Tuning a minibinder against a MafI family immunity protein

The target is a MafI family immunity protein from Mucilaginibacter.

Target sequence: MVFGYRKLNRALKELISKAKETALPQKDITSAEEFVEYGEPLLALEQLVEQLFEFSIPISAELYDAVEQCGILMDMPADKYFYLKELIK

Starting binder sequence: GLSDKDREALRRIIRPAARGNLPAIRLYASQVADSMSPRVREVLQRLAARTDPPSKEEILELARLQAQ

This is the structural model for those sequences.
């Protein structure tokens, strides 16, 4: 159990790094980083996915793969993030 | 009943509230409370104003509200 959070933490940092390269507002990036810092990785992921879709932010296939990796690691149902595929340029 | 947006916010806050994660509760509430119905906004604002973890009874009340 202890080892799972290191992999998840690394995956979330990678996702946030990719998200910084998108048109997503800085306040959304900062909030995701704070949720990770506060030990709420699920809130960080859910917020990023929601904001990307709400603002129709174009994303790369690599960013989608990073979201999927985080979702799998957190046992999140795929229907909570798979619709982001519509944003892949 | 509650809107889908209200239900999702309650679903998202229940685990941080059960963990007593006050910083996360405050951050989340600050982001979403103004877009919620008055009832759910008040619930989020009360959680965010706490200086101690919510009780088990309060967590059950959140779950009951979310299920409506």
């Amino acid at each position: 159990m202890v080892f799972g959070y290191r992999k998840l933490n690394r995956a979330l940092k990678e996702l946030i790094s990719k998200a910084k390269e998108t048109a997503l507002p800085q306040k959304d990036i900062t909030s995701a980083e704070e949720f990770v810092e506060y030990g709420e990785p699920l809130l960080a992921l859910e917020q990023l996915v929601e904001q990307l879709f709400e603002f129709s932010i174009p994303i790369s296939a690599e960013l989608y793969d990073a979201v999927e990796q985080c979702g799998i690691l957190m046992d999140m149902p795929a229907d909570k993030y798979f619709y982001l595929k519509e944003l892949i340029k | 009943g509650l809107s889908d947006k209200d239900r999702e916010a309650l679903r998202r806050i229940i685990r941080p509230a059960a963990r007593g994660n006050l910083p996360a509760i405050r951050l989340y509430a600050s982001q979403v409370a103004d877009s919620m119905s008055p009832r759910v906004r008040e619930v989020l604002q009360r959680l965010a104003a706490r200086t101690d973890p919510p009780s088990k009874e309060e967590i059950l009340e959140l779950a009951r509200l979310q299920a409506q």

Every structure and outcome here comes from computer prediction, with nothing measured in a lab.

Q: The starting binder is the first baseline, the design to beat. What does P23W, in its second helix, do?

A: It ranks far worse. The binder's P23 rests against target Y38, and with tryptophan there, the model cannot place the binder reliably. A large double ring probably does not fit where the compact proline sits.

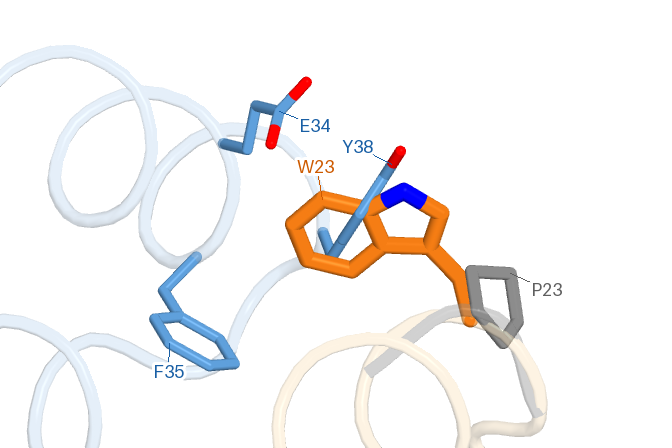
P23W overlaid on the earlier pose near target E34, F35 and Y38, with the old side chain gray, the new one orange and target residues blue. Only one of the repeated predictions is pictured each time, with dashes for its possible hydrogen bonds; a bond that most other predictions lack is treated as absent in the text.

Q: How does the binder fare with R12Q in helix 1 and A24S in helix 2?

A: Predicted binding is much weaker. The binder's R12 lies against target L43 and forms salt bridges with E46 and E50, while binder A24 touches target F35 and E40. No dependable complex emerges. Losing a positive charge beside two glutamates is a plausible cause, though the polar serine may contribute.

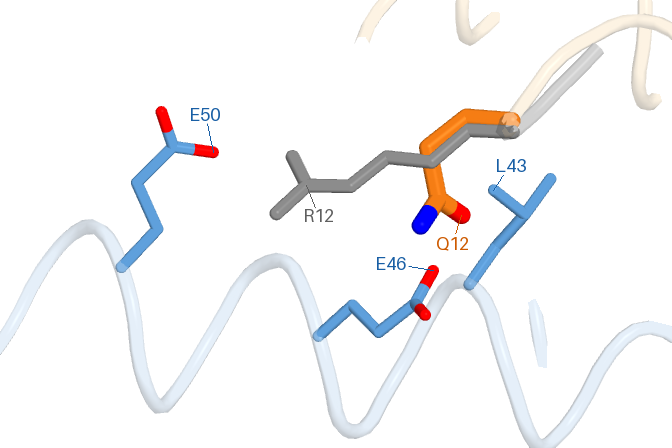
R12Q overlaid on the earlier pose, with target L43, E46 and E50.

Q: What about E8D and R19Y, both in helix 1?

A: Predicted affinity falls sharply. Binder position 8 stays negative, merely trading an unfavorable neighbor, target E46, for E50. Tyrosine gives up R19's salt bridge to target E40 and finds no lasting partner, and binder N21 stops packing against E40. The weakened hold on that glutamate seems the likelier cost.

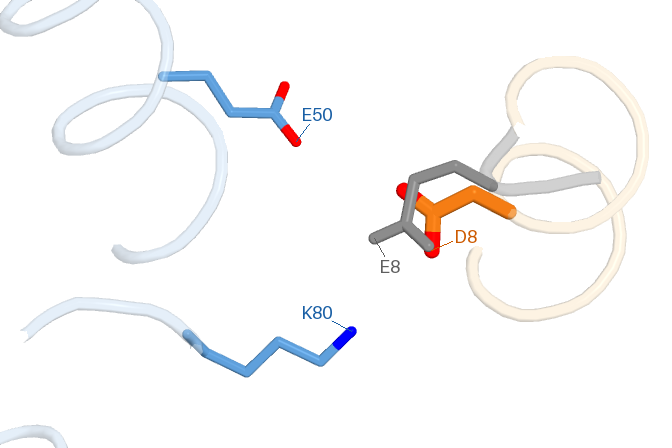
E8D beside target E50 and K80.

Q: Suppose helix 1 takes P16R and helix 2 takes L27F. What follows?

A: The design is far less likely to bind, by the model. Binder P16 normally sits against target E40 and L43, and binder L27 against target F35 and Y38. The variant has no trustworthy placement. Either larger side chain could crowd the interface.

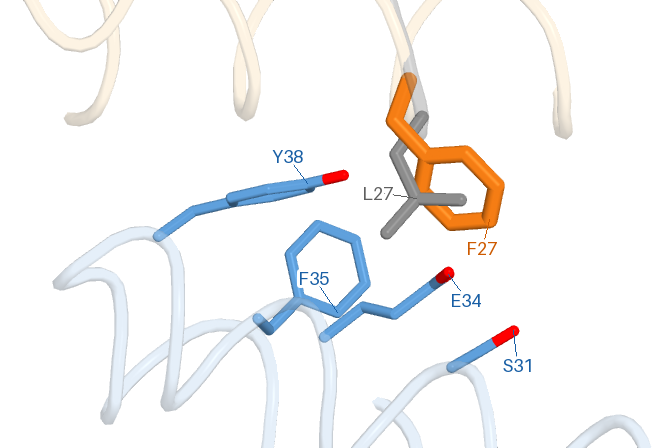
L27F superimposed on the earlier pose, among target S31, E34, F35 and Y38.

Q: This step pairs P16H with N21A, in the loop after helix 1. How does it rank?

A: Far worse. The binder's N21 hydrogen-bonds to target E40 and the backbone of Y38, which alanine's methyl group cannot do. The model settles on no convincing complex, so that loss cannot be separated from the effect of histidine.

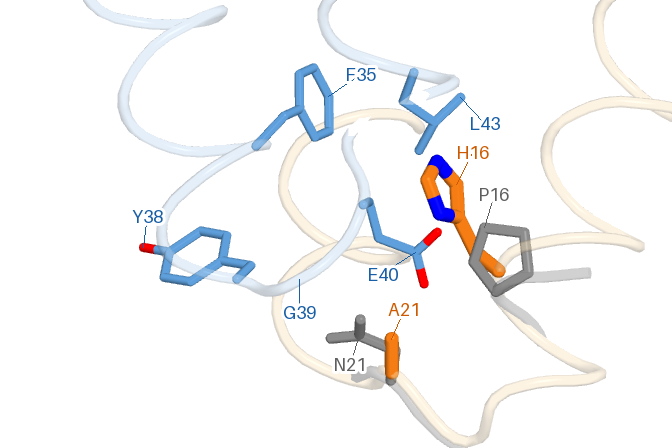
N21A and P16H on the earlier pose, near target Y38, G39, E40 and L43.

Q: What happens with N21D in the loop and Q31R in helix 2?

A: This is expected to be a much weaker binder, and its position on the target becomes uncertain. Aspartate would put a negative charge beside target E40, a likely repulsion. Binder Q31, which hydrogen-bonds to target S31 and Q47 and touches F35, is replaced too, so either change could be responsible.

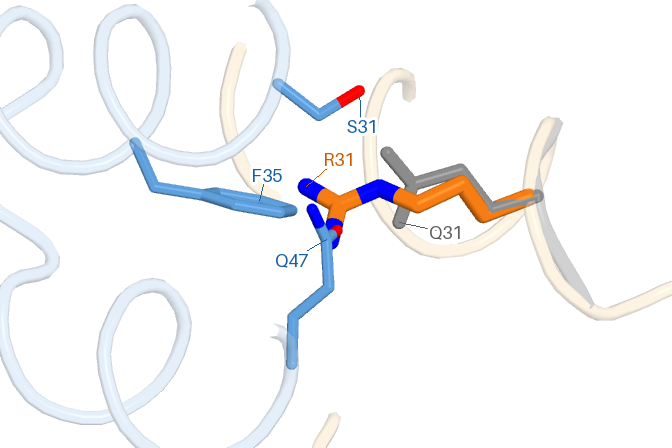
Q31R overlaid on the earlier pose, with target S31, F35 and Q47.

Q: What if neighboring arginines in helix 1 become asparagines, R11N and R12N?

A: Predicted binding is far weaker. Binder position 11 loses its salt bridge to target E46. Binder N12 still touches target L43 and hydrogen-bonds to E46, but the salt bridges to E46 and E50 are gone. Neutral amides appear to be poor substitutes at this acidic patch.

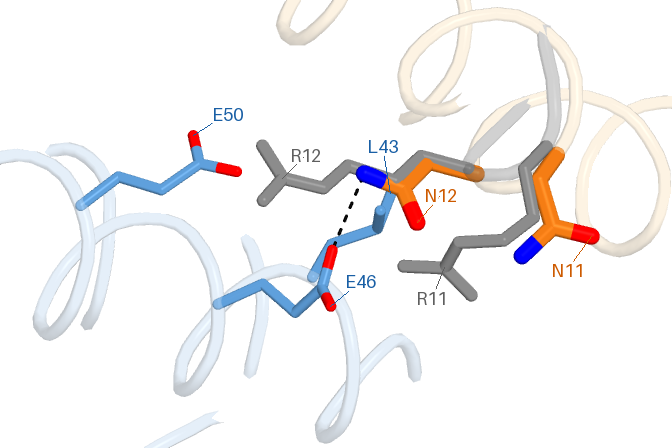
R12N and R11N, shown with target L43, E46 and E50.

Q: What comes of P16L in helix 1 together with L60A in helix 4?

A: Predicted affinity rises greatly, and both changes enter the baseline. Binder L16 meets target E40 and L43, as proline did. Binder R15 gains a salt bridge to target E46, and binder R19 now packs against target E40, while binder A24 leaves it. Leucine may fill the space better or let the helix sit more favorably. Position 60 makes no lasting target contact either way, making P16L the likelier contributor, though it is not tested alone.

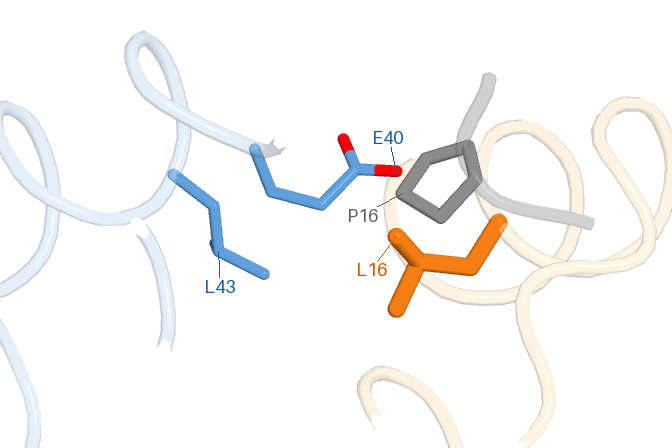
P16L beside target E40 and L43.

Q: From this baseline, how do L16F in helix 1 and P23A in helix 2 perform?

A: They rank far worse, with no reliable bound arrangement. Phenylalanine may be too bulky for leucine's place against target E40 and L43, or alanine may offer target Y38 less than the proline ring does.

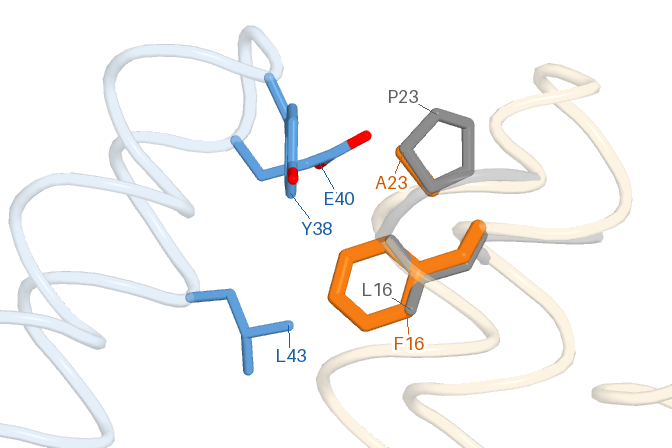
L16F and P23A on the earlier pose, with target Y38, E40 and L43.

Q: What does Q31R, in helix 2, do on its own?

A: Predicted binding is stronger, and R31 joins the baseline. Arginine gives up glutamine's contacts with target Q47 and F35, but keeps the hydrogen bond to S31, packs against it and reaches D28 for a salt bridge. Binder A24 also gains contact with target Y38, and binder Y28 with target Q47. The new charge pair plausibly explains the gain. It also casts suspicion on N21D in the earlier pairing, although the baseline differs.

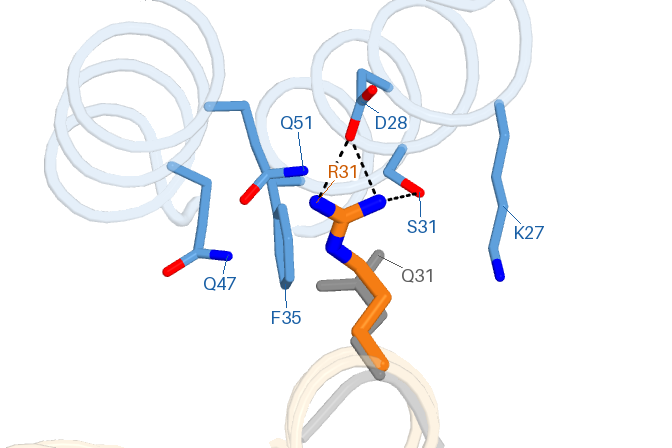
Q31R among target D28, S31, F35 and Q47.

Q: How about two changes in helix 2, P23Y and Y28K?

A: By the model, the variant is much less likely to bind, and it finds no clear docking position. Binder Y28 spreads across target F35, L43 and Q47, a surface that slender, charged lysine probably covers poorly. Tyrosine at binder position 23 may also crowd target Y38.

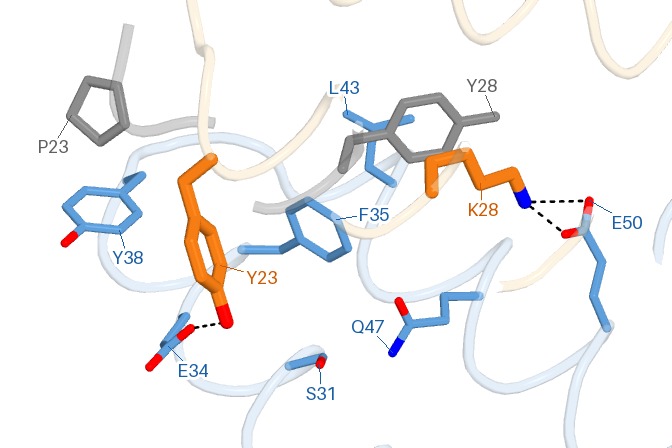
Y28K and P23Y, with target F35, Y38, L43 and Q47.

Q: What is the effect of R12W alone, in helix 1?

A: Predicted affinity falls steeply. Tryptophan lies against target L42, L43 and E46 and hydrogen-bonds to E46, but loses arginine's salt bridges to E46 and E50 and its hydrogen bond to Q47. Binder E8 also ends up near the like-charged target E50. Packing apparently cannot replace positive charge here.

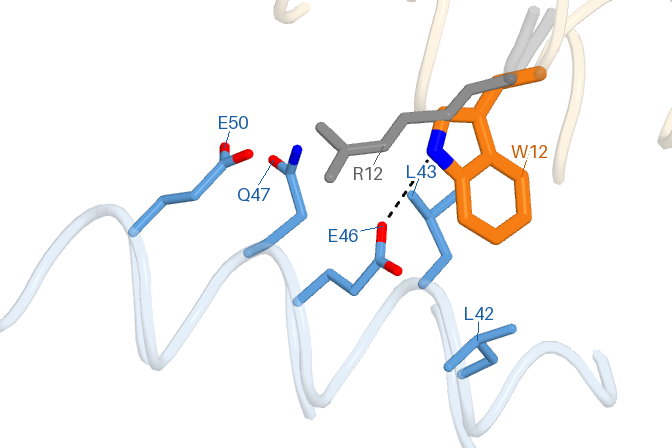
R12W among target L42, L43, E46, Q47 and E50.

Q: Where do L16Y in helix 1 and A24L in helix 2 leave the design?

A: It is expected to be a far weaker binder. In the baseline, L16 meets target E40 and L43, and binder A24 meets target Y38. Enlarging both leaves no credible complex, perhaps because the helices can no longer approach closely.

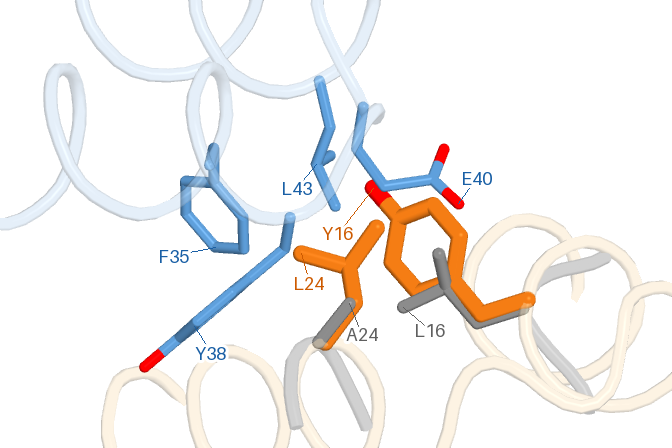
A24L and L16Y on the earlier pose, near target F35, Y38, E40 and L43.

Q: What if L16M in helix 1 accompanies R31Q in helix 2?

A: The pair ranks worse. Methionine keeps leucine's contacts with target E40 and L43, though binder R19 no longer packs against target E40. Glutamine recovers target Q47 and F35 but loses the salt bridge to D28. Undoing Q31R could explain the decline, so methionine's own effect is unclear.

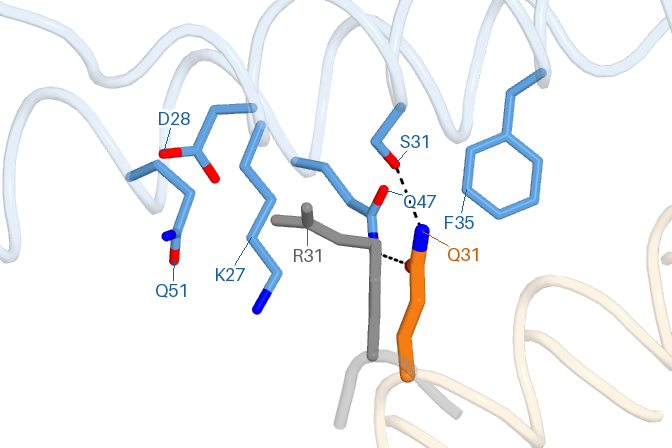
R31Q, shown with target D28, S31, F35 and Q47.

Q: How does the binder respond to A67F, in helix 4?

A: It ranks about the same, and the baseline keeps A67. Neither side chain holds a contact with the target, which probably explains the indifference. Binder R31 picks up target K27 and drops its hydrogen bond to target S31, with no evident net effect.

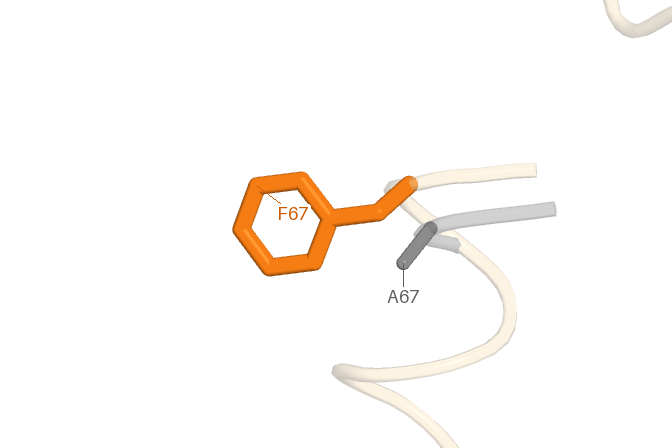
A67F, with no target residue near enough to draw.

Q: What results from R12N in helix 1 plus N21K in the loop?

A: Predicted binding is much weaker. Binder K21 looks well accommodated, with a salt bridge to target E40 and hydrogen bonds to the backbone of Y38 and G39. Binder N12, however, retains only target L43, losing E46, E50 and Q47. That loss probably dominates, though lysine is not tested separately.

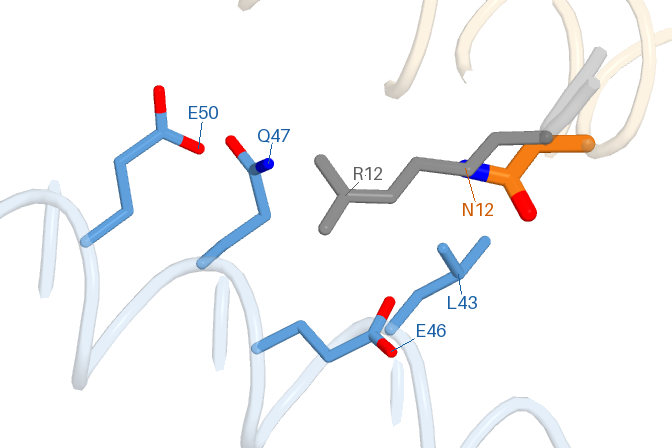
R12N beside target L43, E46, Q47 and E50.

Q: And R15Y in helix 1 with A24I in helix 2?

A: This step ranks far worse, and the binder's placement is unresolved. Tyrosine cannot reproduce R15's salt bridge to target E46, and branched isoleucine may be too large beside target Y38. Either could account for the result.

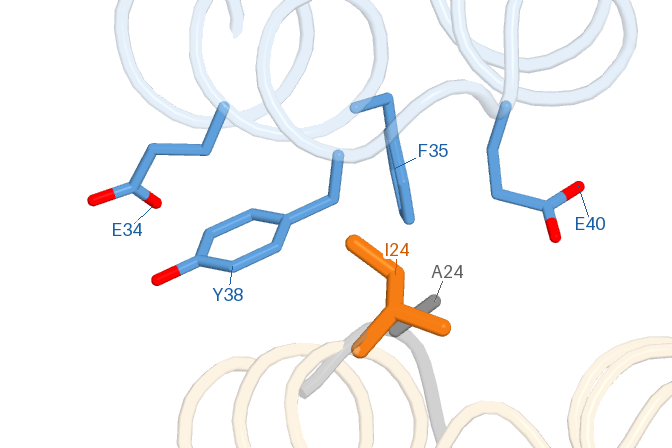
A24I overlaid on the earlier pose, with target E34, F35, Y38 and E40.

Q: What do R12V in helix 1 and V32H in helix 2 bring?

A: Predicted affinity falls a long way, and the binder shifts on the target. Its V12 touches target Y38 instead of the patch around E46 and E50. Binder position 32, which only grazed target Q47, now hydrogen-bonds to target E40. Losing the arginine may release the binder from its original seat.

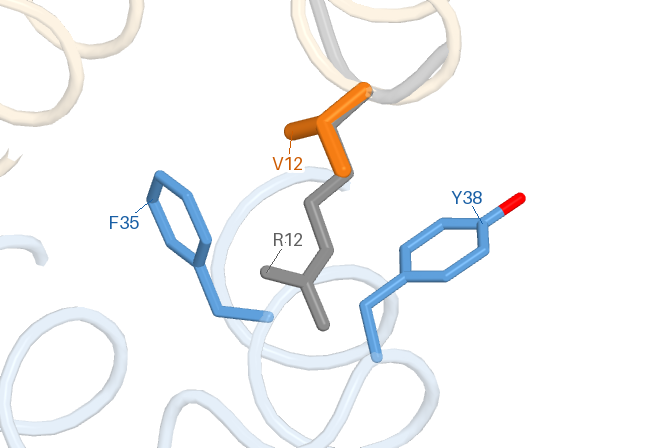
R12V, with the old binder laid onto the new pose near target F35 and Y38.

The best design overall carries P16L, Q31R and L60A. It ranks far better than the start, and its interface is predicted with confidence.

Final sequence: GLSDKDREALRRIIRLAARGNLPAIRLYASRVADSMSPRVREVLQRLAARTDPPSKEEIAELARLQAQ

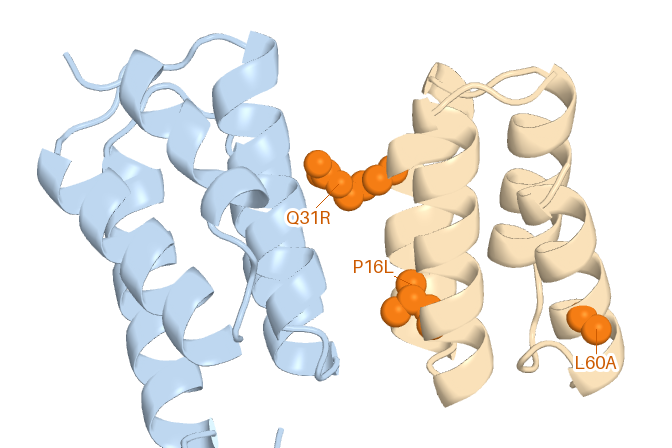
The whole final complex, with the target pale blue, the binder pale orange and side chains that differ from the start as orange spheres.

The predictions favor a binder that meets this target's acidic residues with long, positive side chains. Binder R12, bridging target E46 and E50, is the clearest case, since every variant lacking it ranks far worse. Binder R15, R19 and R31 extend the pattern to target E46, E40 and D28, respectively. In the binder's loop, N21 supplies hydrogen bonds to target E40 and the Y38 backbone.

Between these polar anchors, the predictions favor close, mostly nonpolar packing: binder L16 against target L43, compact P23 and A24 against target Y38, and binder L27 and aromatic Y28 over target F35. They argue against neutralizing binder position 12 or putting a large ring at 23. Less certainly, because those changes come in pairs, they also discourage aromatic or charged residues at 16, an acid at 21, extra bulk at 24 and lysine at 28.